Designing a nanobody against a NUDIX domain-containing protein

A phenylalanine on a loop of the target, a NUDIX domain-containing protein from Actinomycetes, touches all three binding loops (CDRs) of the starting nanobody. Every structure and binding outcome here is a computed prediction, and none comes from an experiment.

Target: MVAVLDDRQRLLLMRRHRFVFDRWVWELPGGYVDDEEEPAVCAAREVEEETGWRPGDVEPLLTFQPWVGSADAENLLFLSRSAKHIGAPTDVNEAEQVAWIPLVEARELVYSGEIAGAGTVIAVLELIAREARGEL

Starting binder: QVQLQESGGGLVQAGGSLRLSCAASAASFSELNMGWYRQAPGKERAAAAAAGVNGKTFAADSVKGRFTISRDNAKNTVYLQMNSLKPEDTAVYYCAAERVFNPSKYYWGQGTQVTVSS

The two are predicted to dock like this:
Amino acid sequence: MVAVLDDRQRLLLMRRHRFVFDRWVWELPGGYVDDEEEPAVCAAREVEEETGWRPGDVEPLLTFQPWVGSADAENLLFLSRSAKHIGAPTDVNEAEQVAWIPLVEARELVYSGEIAGAGTVIAVLELIAREARGEL
Amino acid sequence: QVQLQESGGGLVQAGGSLRLSCAASAASFSELNMGWYRQAPGKERAAAAAAGVNGKTFAADSVKGRFTISRDNAKNTVYLQMNSLKPEDTAVYYCAAERVFNPSKYYWGQGTQVTVSS
Repeated sequence: MVAVLDDRQRLLLMRRHRFVFDRWVWELPGGYVDDEEEPAVCAAREVEEETGWRPGDVEPLLTFQPWVGSADAENLLFLSRSAKHIGAPTDVNEAEQVAWIPLVEARELVYSGEIAGAGTVIAVLELIAREARGEL
Repeated sequence: QVQLQESGGGLVQAGGSLRLSCAASAASFSELNMGWYRQAPGKERAAAAAAGVNGKTFAADSVKGRFTISRDNAKNTVYLQMNSLKPEDTAVYYCAAERVFNPSKYYWGQGTQVTVSS
């Protein structure tokens, strides 16, 4: 997953329906690739395909294990501080919507449960903490 | 890595029933959450029903009580039993899957047409 920030501290998010718990949630773009492609390269490509935005330089943000007692499912979070609009997304379904959400608003979406996926929650809270330290 | 093939669509009279099947070609079907989406003519694709690996199921309000989703892990297959069909249920029905432990991508079937005549 990639946290893509613009110069106004807005985060690129997708609105997706999660059918298992029947809820619309906001999520980071850029999932894992099954084909063992380099993770940062794959994540950046997936962001462009899912959103129509090409992220700038991608750097590591965080790594974590959401299923520590059940599975080896390492999640890699990346950060990009810029993006270029390329066009319409090439990998969309009717369930997806793309928006630039201010970090402060994204934090409120975490509290309301409209951001629910572990990777997106972690990324939002980490970026808020970095902002508070003047490290964005 | 996950391939899905739907079957069981067709033409049916209002009030009738159909059973859709979705066969998955995947090494780890027990790690897949499975669902059905549908797209009516001129409408957006929408969720109809889902079956999680944990045995929980969900159905959209428009089909609740009429559609029942089930799964057979031994056959790598998910089913949609559609009863009391209405003309508004006419749509292309798509099987969908997500990996429980890496849920960043949906896998989609080709779709099967269901047509309910009045």

That residue is target Phe19. Numbering runs sequentially along each chain, and mutations are always in the binder. Each mutant is built on and compared with the reference, the best design so far.

Problem: In CDR3, Ala96 grazes target Phe19 and Asn102 rests against target Tyr32. What does p.Ala96Trp/p.Asn102Tyr do?

Solution: Predicted affinity rises, and this mutant becomes the reference. The pose shifts, with Trp96 lying against target Phe19 and Tyr102 adding contact with target Ala73 and a hydrogen bond to the target's Glu74 backbone. Fuller packing may help, though neither mutation is tested alone.

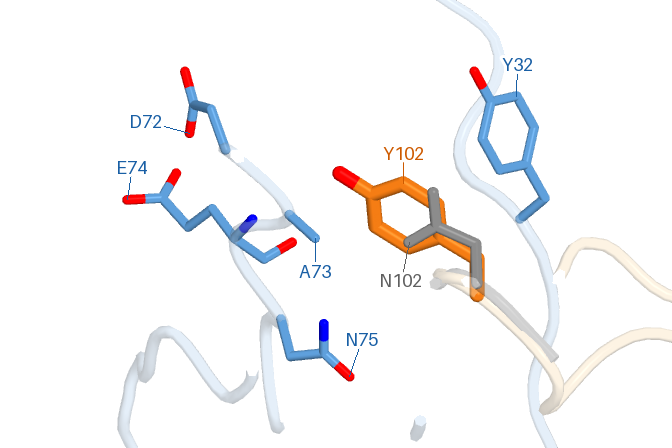
The p.Asn102Tyr site, with the old side chain gray, the new one orange and target residues, including Tyr32, Ala73 and Glu74, blue. These views use one predicted model apiece and draw its polar contacts as dashes; the description keeps to bonds found in a majority of the models.

Problem: Lys105 in CDR3 touches target Gly31 and forms a salt bridge with target Glu46. How does p.Lys105Tyr fare?

Solution: Predicted affinity falls. The ring meets target Gly31, Tyr32 and Glu46, but this packing probably cannot replace the lost pairing of charges.

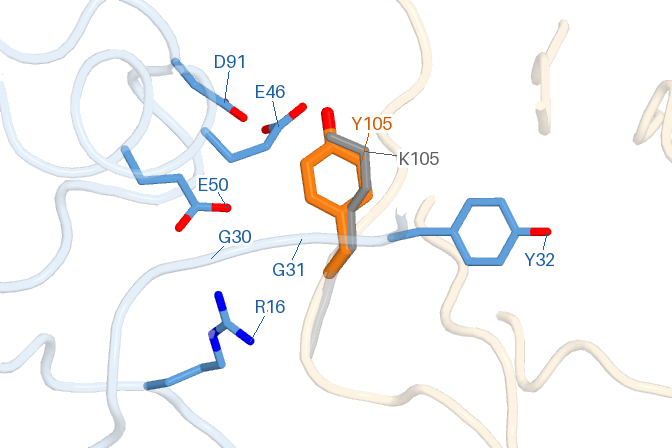
Mutation p.Lys105Tyr beside target Gly31, Tyr32 and Glu46.

Problem: Ser104 in CDR3 touches target Met1, and its backbone hydrogen-bonds to target Arg16. What follows from p.Ser104Thr?

Solution: Predicted affinity is about the same, and serine stays. Threonine keeps both contacts and adds a hydrogen bond to the target's Gly30 backbone, suggesting room for another small hydroxyl residue.

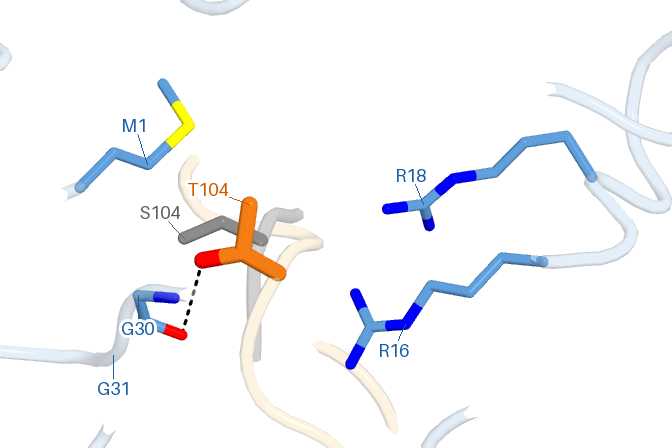
Mutation p.Ser104Thr with target Met1, Arg16 and Gly30.

Problem: Ser104 meets target Met1 and Arg16, while Lys105 pairs with target Glu46. What about p.Ser104Ile/p.Lys105Phe?

Solution: Predicted affinity decreases sharply, and the binder cannot be placed reliably. Crowding at 104 may compound the loss of charge at 105.

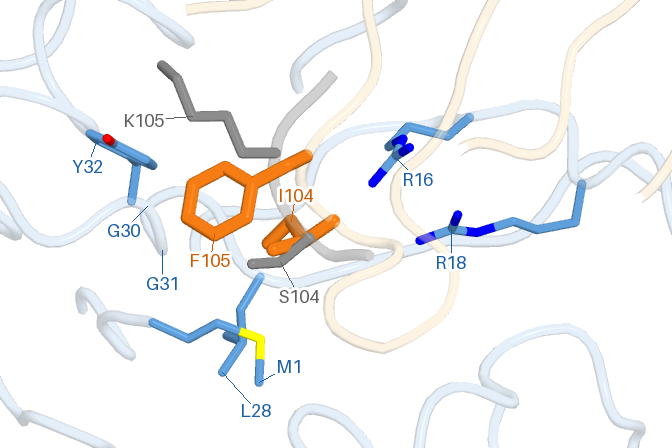
Mutations p.Ser104Ile/p.Lys105Phe near target Met1, Arg16 and Gly31.

Problem: Tyr102 contacts target Tyr32, Ala73 and the Glu74 backbone. What is the effect of p.Tyr102Gln?

Solution: Predicted affinity is lower. Of those partners, glutamine keeps only target Tyr32. Its long, flexible side chain may be costly to hold in place for so little contact.

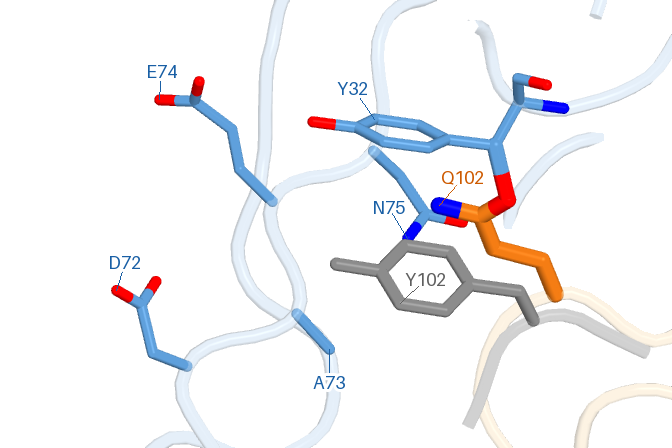
Mutation p.Tyr102Gln beside target Tyr32, Ala73 and Glu74.

Problem: In CDR3, the backbones of Pro103 and Ser104 hydrogen-bond to target Arg18 and Arg16, respectively. How does p.Pro103Ala/p.Ser104Ala compare?

Solution: Predicted affinity decreases. The bond to target Arg16 survives, but these positions lose target Arg18 and Met1. Trimming both residues may loosen the loop's fit.

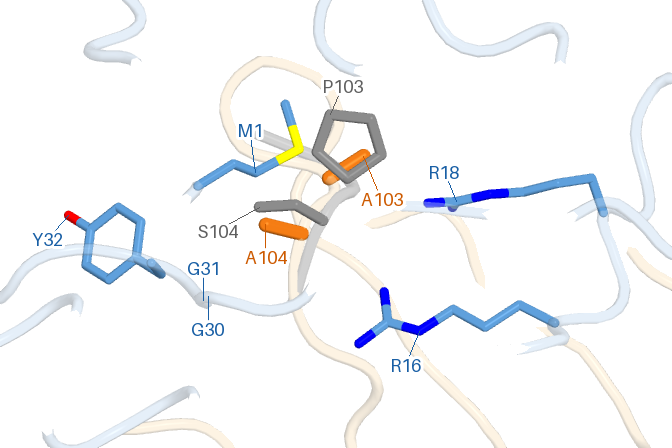
Mutations p.Pro103Ala/p.Ser104Ala with target Met1, Arg16 and Arg18.

Problem: Asn33 in CDR1 lies against target Phe19, and Ser104 against target Met1. What happens with p.Asn33Gln/p.Ser104Arg?

Solution: Predicted affinity is far lower, and no dependable pose emerges. Arginine may be too large and too positive beside target Arg16, although Gln33 could also contribute.

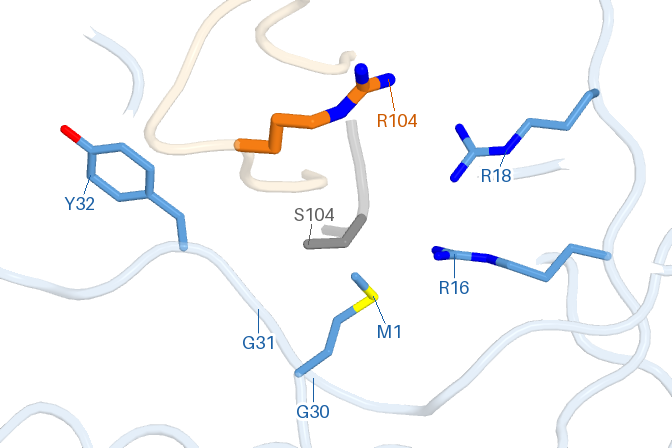
Mutation p.Ser104Arg, laid onto the reference pose, near target Met1, Arg16 and Arg18.

Problem: Pro103 bonds to target Arg18. Tyr106, also in CDR3, lies against target Arg16 and Arg18, hydrogen-bonding to the latter and to the target's His17 backbone. What does p.Pro103Asp/p.Tyr106Gly do?

Solution: Predicted affinity falls. Asp103 touches target Met1 and Gly117 and bonds to the backbone of target Ala118 and Gly119, while Gly106 makes no lasting contact. Losing the ring plausibly outweighs these gains.

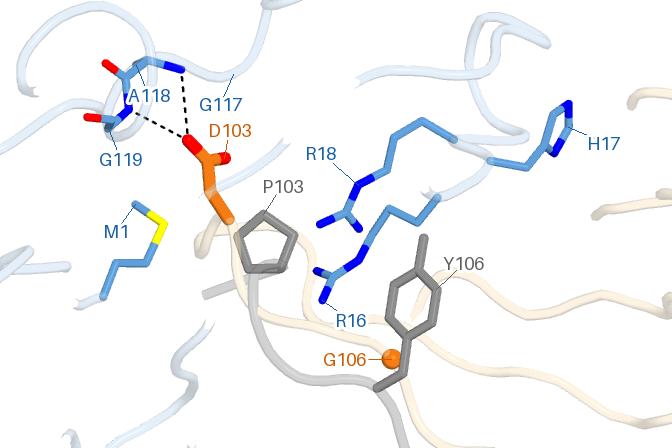
Mutations p.Pro103Asp/p.Tyr106Gly with target Arg16, Arg18, Ala118 and Gly119.

Problem: Tyr102 reaches target Tyr32, Ala73 and Glu74, and Pro103 bonds to target Arg18. Where does p.Tyr102Asn/p.Pro103Ala lead?

Solution: Predicted affinity hardly moves, so the reference stands. Asn102 keeps target Tyr32, and Ala103 keeps the backbone bond. Neither the tyrosine nor the proline appears essential, which hints that Trp96 matters in the first mutant's gain.

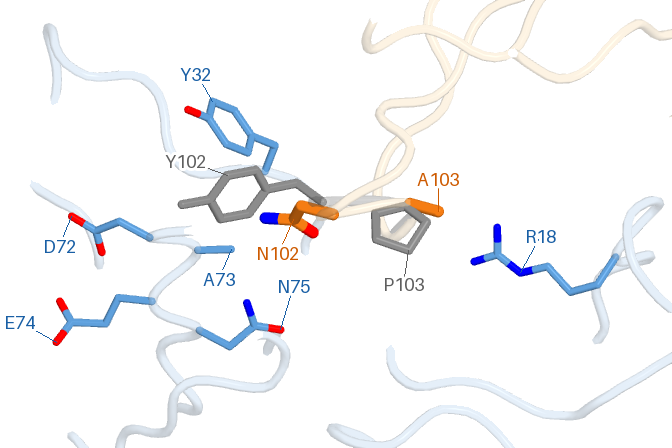
Mutations p.Tyr102Asn/p.Pro103Ala near target Arg18, Tyr32 and Ala73.

Problem: Tyr106 lies along the target strand carrying Arg16, His17 and Arg18. How does p.Tyr106Leu fare?

Solution: This mutant's predicted affinity is lower. Leucine touches only target Arg16, and may match its flat charged group less well than an aromatic ring does.

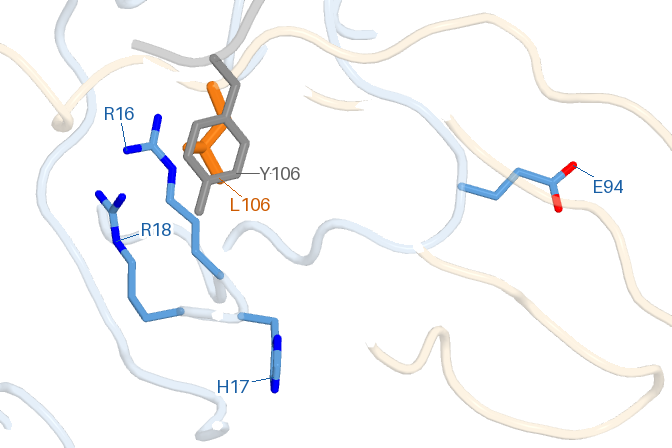
Mutation p.Tyr106Leu beside target Arg16, His17 and Arg18.

Problem: Asn33 in CDR1 and Ala50 in CDR2 both touch target Phe19. What comes of p.Asn33Phe/p.Ala50Phe?

Solution: Predicted affinity falls steeply, leaving the binder's placement uncertain. Two added rings probably overfill the space that receives target Phe19.

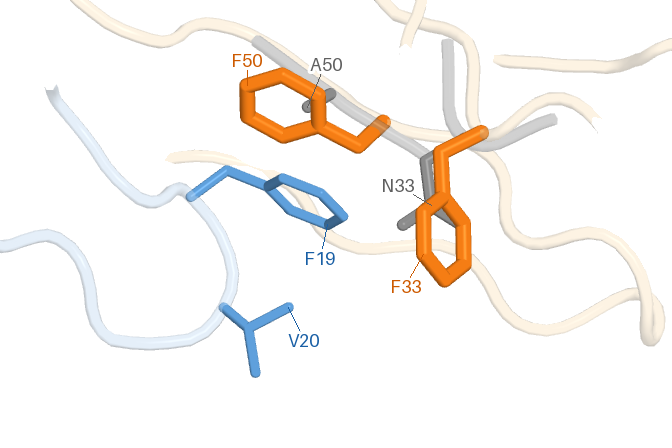
Mutations p.Asn33Phe/p.Ala50Phe with target Phe19 and Val20.

Problem: Arg99 in CDR3 leans on target Tyr32. What does p.Arg99Asn do?

Solution: Predicted affinity is roughly unchanged, and arginine is kept. Asn99 has no consistent target partner, so the original contact seems to contribute little.

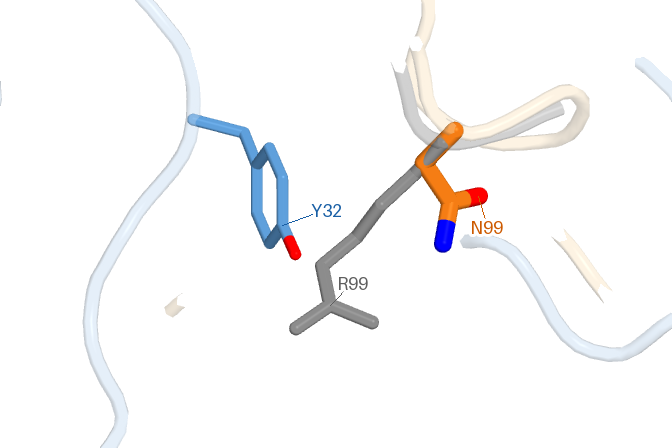
Mutation p.Arg99Asn beside target Tyr32.

Problem: Tyr106 rests on target Arg16 and Arg18, with hydrogen bonds to target His17 and Arg18. What follows from p.Tyr106Trp?

Solution: Predicted affinity increases greatly, making this the reference. Trp106 retains only the packing against target Arg16, and binder Lys56 loses a hydrogen bond to the target's Val20 backbone, so the contacts do not explain the gain. A broader ring may cover the arginine better, consistent with the leucine and glycine results.

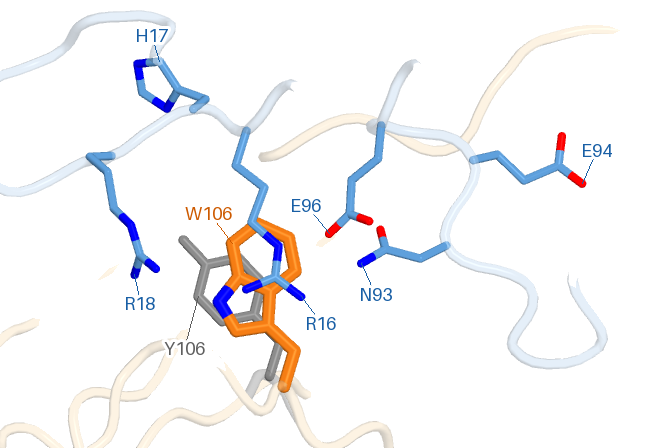
Mutation p.Tyr106Trp with target Arg16, His17, Arg18 and Glu94.

Problem: Asn54 in CDR2 has no stable target contact, while Phe101 in CDR3 sits against target Trp67 and Ala71. How does p.Asn54Phe/p.Phe101Tyr compare?

Solution: Predicted affinity is higher, and both mutations enter the reference. Tyr101 keeps the same partners, and Phe54 just brushes target Trp67. So small a change in contacts leaves the cause unclear, and neither mutation can be credited alone.

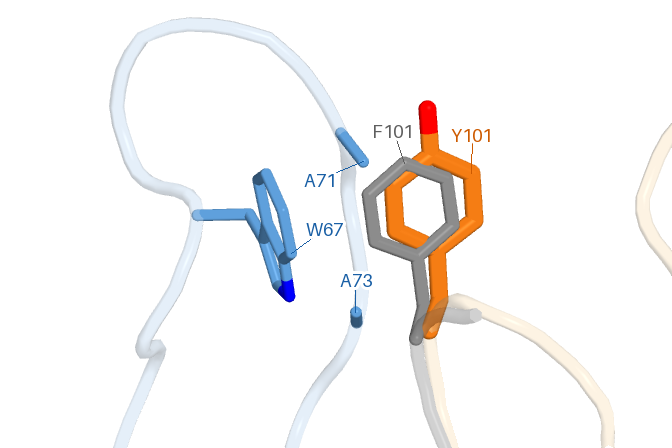
Mutation p.Phe101Tyr near target Trp67, Ala71 and Ala73.

Problem: Lys56 in CDR2 touches target Phe19 and Val20, and Tyr101 touches target Trp67 and Ala71. What about p.Lys56Thr/p.Tyr101Leu?

Solution: Predicted affinity stays about level, and the reference is retained. Both positions keep their partners, with Leu101 adding target Ala73. These nonpolar patches seem to accept several shapes.

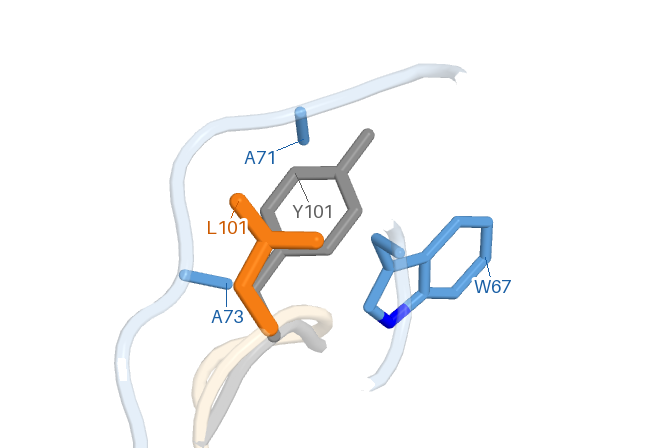
Mutation p.Tyr101Leu beside target Trp67, Ala71 and Ala73.

Problem: Glu98 in CDR3 forms a salt bridge with target Arg18. What is the effect of p.Glu98Asp?

Solution: There is little change in predicted affinity, and glutamate stays. The shorter acid still makes the bridge, so exact length appears unimportant.

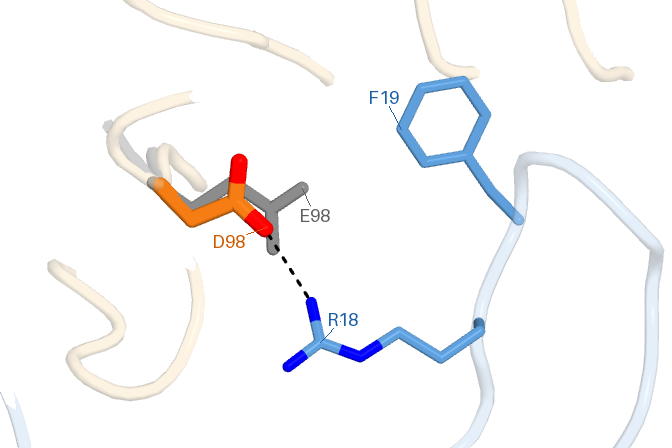
Mutation p.Glu98Asp with target Arg18 and Phe19.

The best design overall carries p.Asn54Phe/p.Ala96Trp/p.Phe101Tyr/p.Asn102Tyr/p.Tyr106Trp. Its predicted affinity is far higher than the starting binder's, and its interface is modelled with confidence.

Final binder: QVQLQESGGGLVQAGGSLRLSCAASAASFSELNMGWYRQAPGKERAAAAAAGVFGKTFAADSVKGRFTISRDNAKNTVYLQMNSLKPEDTAVYYCWAERVYYPSKWYWGQGTQVTVSS

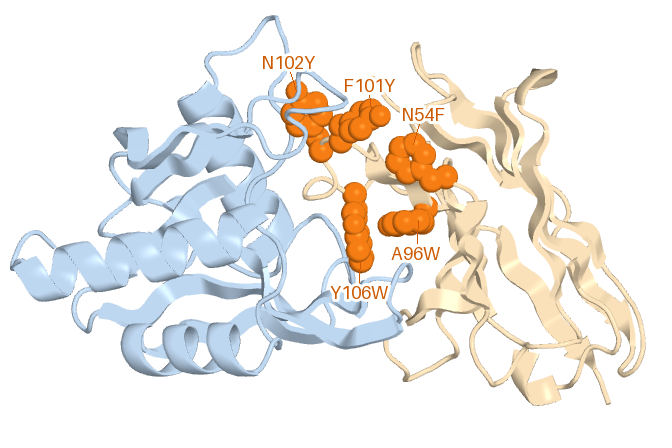
The final complex, with the target pale blue, the binder pale orange and side chains that differ from the start as orange spheres.

Against this target, the predictions most clearly favor tryptophan at binder position 106, which finally lies against target Arg16 and Glu94. They also favor a positive charge at 105, facing target Glu46 and Asp91, and a small serine or threonine at 104. Either acid serves at 98 opposite target Arg18, while the backbone at 103 and 104 holds target Arg18 and Arg16.

Around target Phe19, the favored arrangement combines binder Trp96 and Phe58 with the compact Asn33 and Ala50. An aromatic residue or leucine at 101 covers target Trp67 and Ala71. The predictions argue against glutamine at 102, leucine at 106 and replacing the charge at 105 with a ring. On the evidence of combined mutations, they also disfavor bulky residues at 104, alanines at both 103 and 104, and paired rings at 33 and 50.